Biochemist: The target is an MPN domain-containing protein from Vanrija.

Target sequence: MAPTLSAAAYAVPLLHAAAHPSSTVSGLLLGPSAGEVTDAVPLVHRYGSLSPTTELGIDLVTAHASTRGLKVVGFYEAREGGETALSRWGEKAASAVGGLWLVVCCSGCRRVGLAAHDTPQASTDVTFPPETVRAGALTLIRRDRAHASLRDLDDHLDDARVEWLENKAVKAAIAKLQ

Starting minibinder: PSEREEYEEVFEGLLRLFRGNVGSPPEELEAYRRAIRRVLEELQDPELEREAERAFRAWEALRQ

This is the structural model for those sequences.
Amino acid sequence: MAPTLSAAAYAVPLLHAAAHPSSTVSGLLLGPSAGEVTDAVPLVHRYGSLSPTTELGIDLVTAHASTRGLKVVGFYEAREGGETALSRWGEKAASAVGGLWLVVCCSGCRRVGLAAHDTPQASTDVTFPPETVRAGALTLIRRDRAHASLRDLDDHLDDARVEWLENKAVKAAIAKLQ
Amino acid sequence: PSEREEYEEVFEGLLRLFRGNVGSPPEELEAYRRAIRRVLEELQDPELEREAERAFRAWEALRQ
Repeated sequence: MAPTLSAAAYAVPLLHAAAHPSSTVSGLLLGPSAGEVTDAVPLVHRYGSLSPTTELGIDLVTAHASTRGLKVVGFYEAREGGETALSRWGEKAASAVGGLWLVVCCSGCRRVGLAAHDTPQASTDVTFPPETVRAGALTLIRRDRAHASLRDLDDHLDDARVEWLENKAVKAAIAKLQ
Repeated sequence: PSEREEYEEVFEGLLRLFRGNVGSPPEELEAYRRAIRRVLEELQDPELEREAERAFRAWEALRQ
């Protein structure tokens, strides 16, 4: 069975990329099992090449996921140039994480409005959310600017008070797409 | 910014988090300590190493 992505697992990486259009971003995918990806936690937009940042992120997110009955089940990357394969660093990070990897192929997400051309690349066949959810995620970026509120581990390094593990307001907006 | 400058910025952020969160669960503080040590391996700066070790010792003393 192909792994399924929830609305959040699909949309958070897309919003993360939209928040940092001239940077490579990456983060972690969560789920109760490898076959059911239900959430994503954004990690880096500035210090992504530095392995200690990713190692810390894995540790903190794993502990957080456990309190929610979830596991880290994968890794995502969105490359600043729109490339459709993991960067060399991304390959190492994905290998360290294990499980599924996604590359958000987002020339269209950074340009907005070309969703049909921006299906993420994945390590295996993946069941994406319905078209209504996928189109709605672009509306969250284009009309609502929801990506402006998304926070990651790099933001938390700059300000300890930043909540980055759940991003509840952004997640609530994504949940309305379903 | 150079890769070294990025490591220095990350070191400062991590140490700030470590010092600011001494009341957090020990597992979380150990994760910060591991990350700080990994950054110090890249920086090879004895003054930063001593600064971090002072913070680690202060934390260990509070746990006693």

Structural biologist: All structures and binding changes here are computed predictions, not experimental observations.

Biochemist: The first variant of the binder is E9Q+E28I. E9 hydrogen-bonds to and rests against target Y47, while E28 grazes target L60. What happens?

Structural biologist: Computed binding goes up, making this the incumbent. Q9 keeps both interactions with Y47, and I28 packs against L60. Isoleucine plausibly suits that leucine better than a carboxylate does, though either substitution could be responsible.

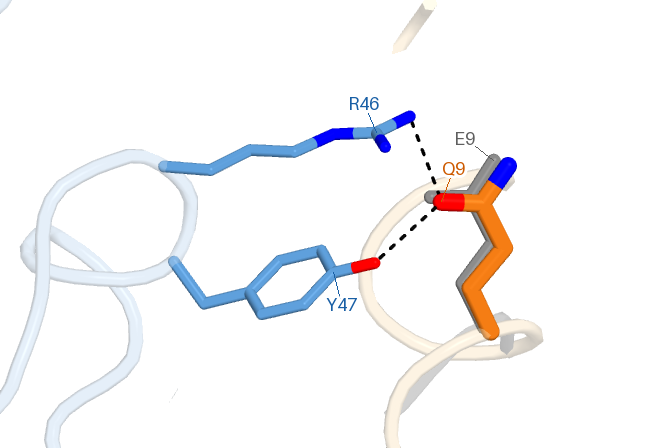
E9Q by target R46 and Y47, with the old side chain gray, the new one orange and target residues blue. Only one of the repeated predictions is pictured each time, with dashes for its possible hydrogen bonds; a bond that most other predictions lack is treated as absent in the text.

Biochemist: What about E6M+L17I? E6 lies against target Y47, and L17 against target H156, L157 and A160.

Structural biologist: The pair is expected to help and is carried forward. M6 reaches L50 as well as Y47, I17 keeps the leucine's partners, and binder Y32 gains a hydrogen bond to H156. Broader nonpolar packing may be the reason.

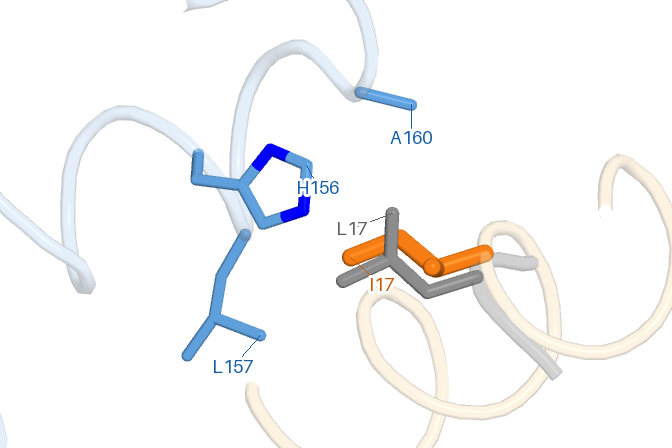
L17I beside target H156, L157 and A160.

Biochemist: And Q9R+Y32F? Q9 hydrogen-bonds to target Y47; Y32 covers target L56 and L60 and bonds to H156.

Structural biologist: That is predicted to be harmless but no better, so the incumbent stays. R9 and F32 keep their packing without the hydrogen bonds, suggesting that neither bond is essential.

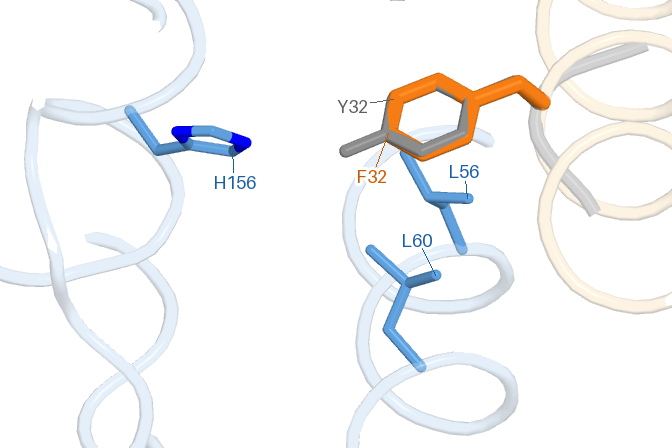
Y32F with target L56, L60 and H156.

Biochemist: In L14V+A35Y, the original leucine touches target L157 and the alanine touches target L56. How does it fare?

Structural biologist: The modelled interaction gets much weaker. V14 still meets L157, and Y35 adds contacts with P52 and T53, including a hydrogen bond to T53. But binder Q9, R16 and V39 lose contacts, so the bulky ring may be pushing the binder out of position.

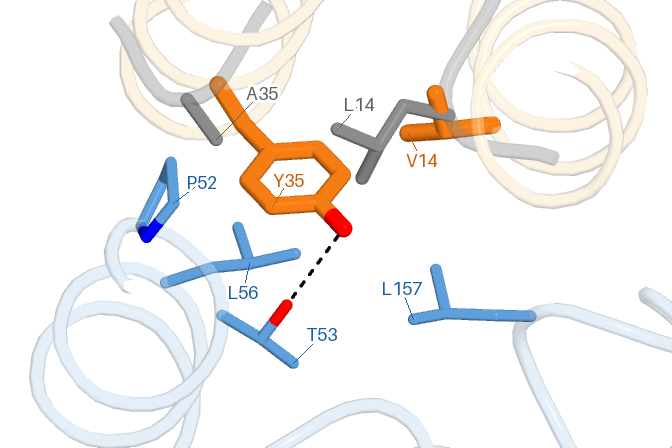
A35Y and L14V among target P52, T53, L56 and L157.

Biochemist: Next is Y7M+Y32E. Y7 sits on target L50 and P52, and Y32 on the L56 and L60 patch.

Structural biologist: It is far less likely to bind, by the model. M7 retains only L50, binder M6 loses that same partner, and E32 only brushes L56. Removing both rings probably leaves these nonpolar surfaces poorly covered.

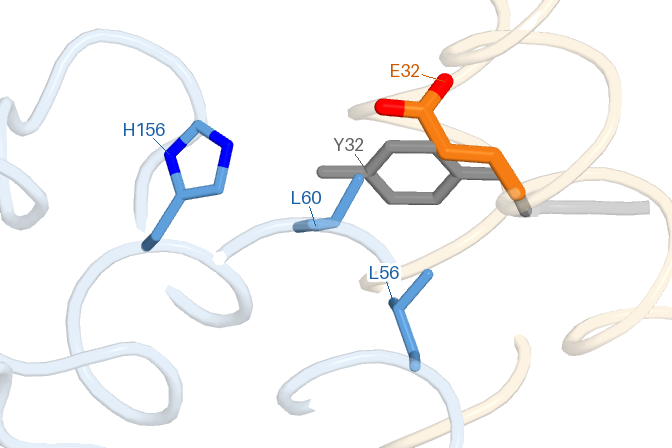
Y32E with target L56, L60 and H156.

Biochemist: What does Y32R do alone, replacing the ring that contacts target L56, L60 and H156?

Structural biologist: It is expected to hurt. R32 scarcely reaches L56 and loses the other partners. Since phenylalanine was tolerated, this patch appears to favor a hydrophobic ring over a charged chain.

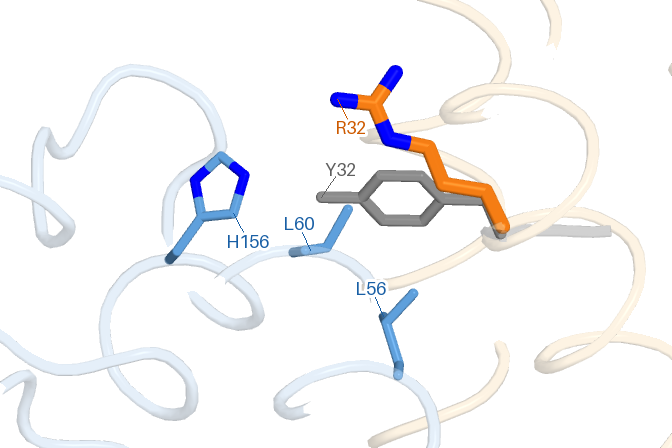
Y32R against target L56, L60 and H156.

Biochemist: Then comes G13K, where the glycine makes only glancing contact with target L157.

Structural biologist: This is predicted to be helpful and becomes the incumbent. K13 packs against target Y47 and L157, hydrogen-bonds to Y47 and forms a salt bridge with D158. Binder V10 also gains L50. Together these apparently outweigh the like charge of target R46 nearby and some packing lost by binder L14, I17 and A31.

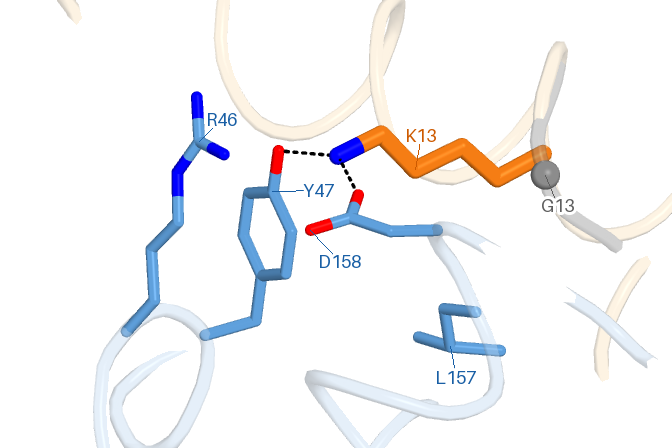
G13K amid target R46, Y47, L157 and D158.

Biochemist: How about I17R+Y32D? I17 now touches target H156 and L157, and Y32 still covers target L56 and L60.

Structural biologist: Computed binding falls sharply. The model cannot place the binder with confidence, so there are no new contacts to interpret. Charging two hydrophobic contact positions at once is a plausible cause.

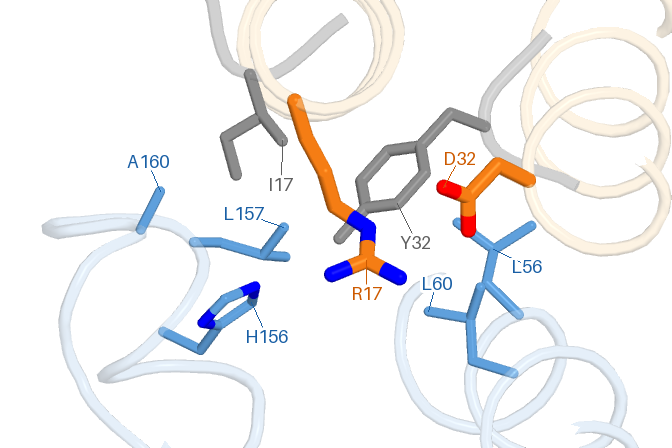
I17R and Y32D with target L56, L60, H156, L157 and A160.

Biochemist: Consider E3H+R16P. E3 skims target L50, and R16 hydrogen-bonds to the backbone of target L157.

Structural biologist: The modelled interaction weakens. H3 packs against L50, but P16 has no lasting contact, binder K13 loses its bond to Y47, and I17 leaves H156. Proline lacks a backbone NH and may distort the first helix.

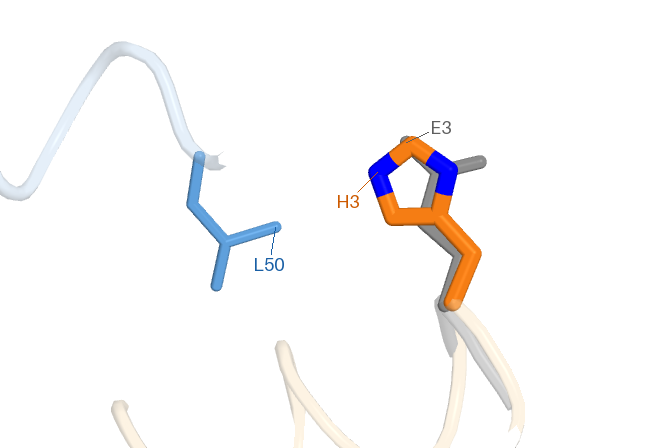
E3H next to target L50.

Biochemist: And K13G+V39A? K13 links target Y47, L157 and D158, while V39 rests on target P52.

Structural biologist: The combination is predicted to be very harmful. G13 and A39 hardly reach L157 and P52, respectively, and binder Q9 and V10 lose packing, although R16 and A31 gain contacts. That fits the earlier benefit of lysine, but the valine's share cannot be separated.

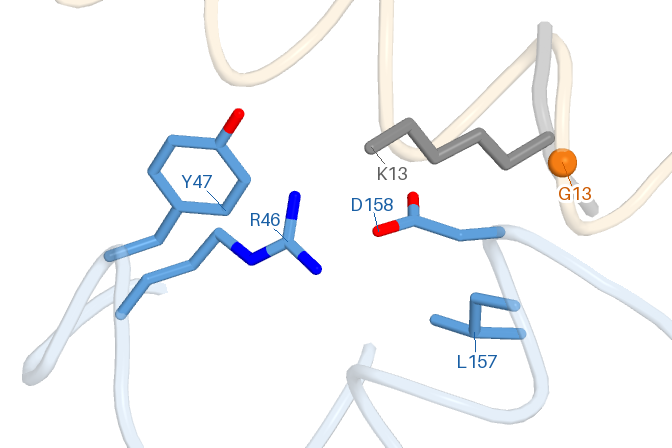
K13G with target R46, Y47, L157 and D158.

Biochemist: What about R38A? The arginine hydrogen-bonds to target S51, packs against P52 and forms a salt bridge with E55.

Structural biologist: Computed binding is essentially unchanged, and the incumbent remains. A38 keeps only P52. The polar links may add little because they barely repay the cost of shedding water.

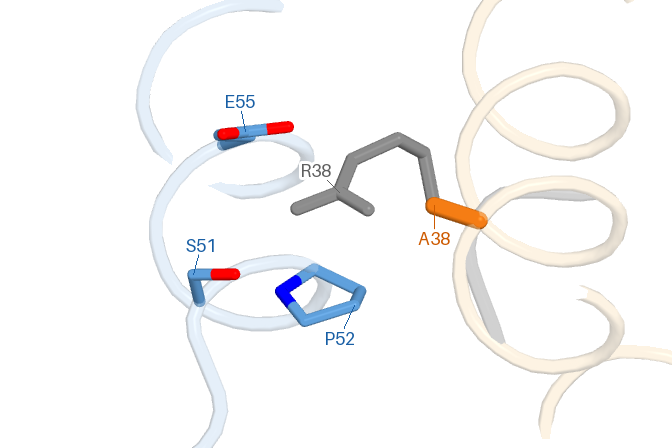
R38A near target S51, P52 and E55.

Biochemist: Take Q9Y+I17S, where the glutamine bonds to target Y47 and the isoleucine contacts target H156 and L157.

Structural biologist: That variant is less likely to bind, by the model. Y9 packs against R46 and Y47 and bonds to R46, while S17 keeps only L157. Binder K13 gains a salt bridge with target D154, but both it and V10 leave Y47, which may outweigh the new contacts.

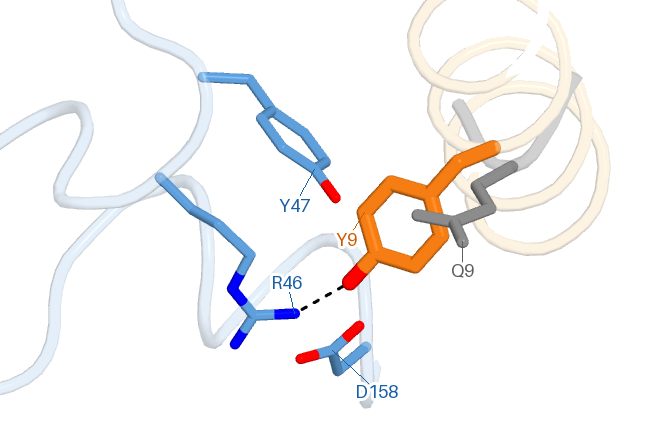
Q9Y by target R46, Y47 and D158.

Biochemist: And Y7W+I17G? Y7 spans target L50 and P52, and I17 meets target H156 and L157.

Structural biologist: Computed binding goes down. W7 holds only P52, and G17 barely meets L157. Binder K13, R16 and N21 find new polar partners, but V10 and K13 again leave Y47. Those polar gains seem a poor exchange for the lost packing.

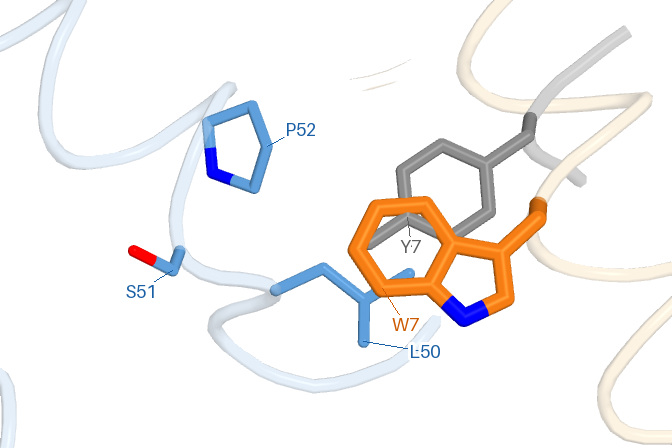
Y7W with target L50, S51 and P52.

Biochemist: Next is E3Q+Q9I. E3 grazes target L50; Q9 packs against and bonds to target Y47.

Structural biologist: These are expected to hurt. Q3 still just grazes L50, while I9 nearly loses Y47. Binder K13 also loses its Y47 bond, and I17 its H156 contact. A short, branched side chain may reach the tyrosine poorly.

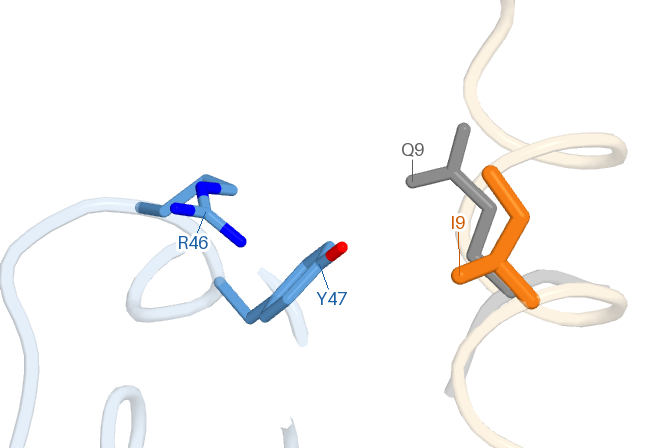
Q9I beside target R46 and Y47.

Biochemist: What of E3V+R34V? E3 has that faint contact with target L50, and R34 forms a salt bridge with target D59.

Structural biologist: The modelled interaction becomes far weaker. Neither valine keeps a stable target contact, and binder K13 loses its bond to Y47. The missing salt bridge is the likelier cause, though R34V is never tested alone.

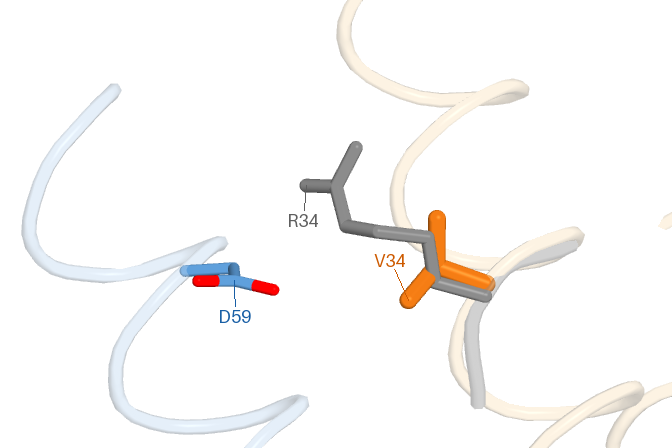
R34V opposite target D59.

Biochemist: How does Q9K fare, replacing the glutamine bonded to target Y47?

Structural biologist: It is expected to hurt badly. K9 hardly contacts Y47, binder K13 loses its bond there, and I17 leaves H156. Charge alone is an unlikely explanation, since the arginine variant was tolerated. Lost Y47 packing may matter, but the contacts don't fully explain the size of the drop.

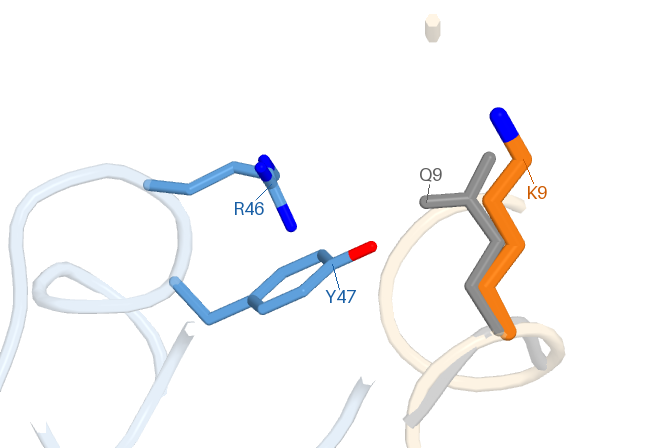
Q9K near target R46 and Y47.

Biochemist: And Q64R, at the binder's C-terminus, where glutamine has no persistent target contact?

Structural biologist: It makes no real predicted difference and is not kept. R64 has no lasting partner either, presumably being too far from the interface.

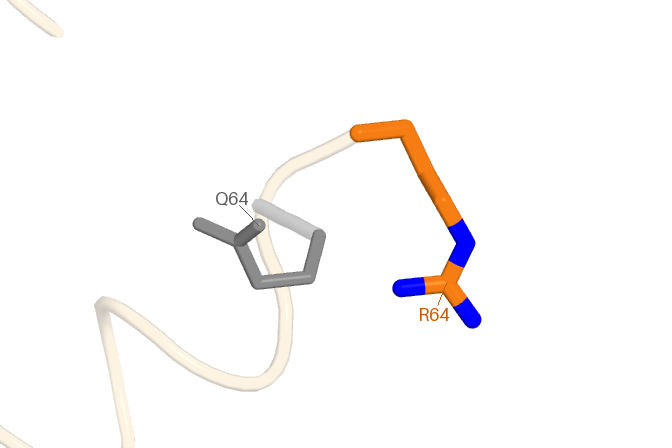
Q64R, with no target residue close enough to be drawn.

Biochemist: What about I17V, shortening the side chain on target H156 and L157?

Structural biologist: Computed binding holds about level, so the incumbent stands. V17 keeps L157 and trades H156 for A160, while binder L14 regains L157. A slightly smaller hydrophobic residue seems to serve as well.

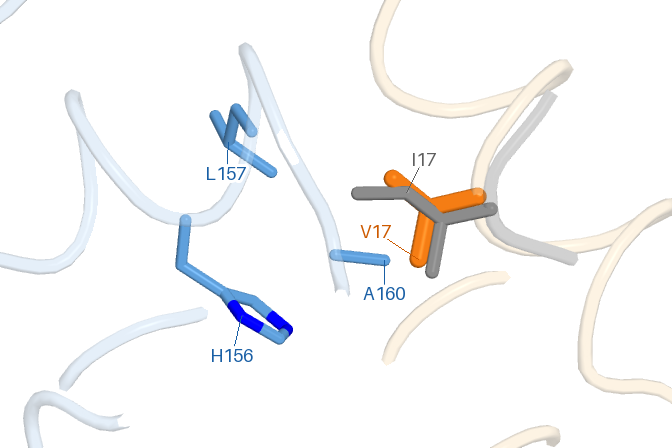
I17V with target H156, L157 and A160.

Biochemist: Which design is best overall?

Structural biologist: The one carrying E6M+E9Q+G13K+L17I+E28I. It is far more likely to bind than the start, by the model, and its interface is predicted with confidence.

Final sequence: PSEREMYEQVFEKLLRIFRGNVGSPPEILEAYRRAIRRVLEELQDPELEREAERAFRAWEALRQ

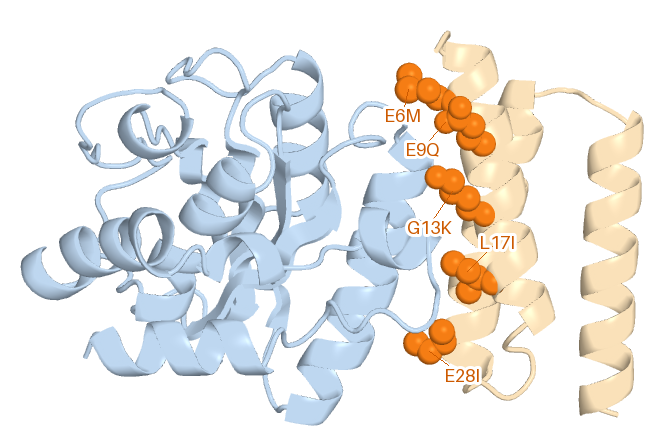
The final complex, with the target pale blue, the binder pale orange and side chains that differ from the start as orange spheres.

Biochemist: So what does this target want from a binder?

Structural biologist: On the binder's first helix, the predictions favor surrounding target Y47 with M6, Q9, V10 and K13, the lysine also reaching target D158. They favor Y7 over target L50 and P52, R16 at the backbone of target L157, and a branched hydrophobic residue at 17.

On the second helix, they favor I28 and an aromatic residue at 32 over the target's L56 and L60 patch, a small residue at 35, R34 facing target D59, and V39 on target P52. Many of these preferences rest on paired substitutions and are tentative. Arginine at 38 appears dispensable, and position 64 seems to matter little.

The predictions argue against charge at 32, lysine at 9 and, less certainly, bulk at 35, proline at 16 or very small residues at 17. Every variant that loses the hydrogen bond between binder K13 and target Y47 has weaker computed binding, even when it gains contacts elsewhere.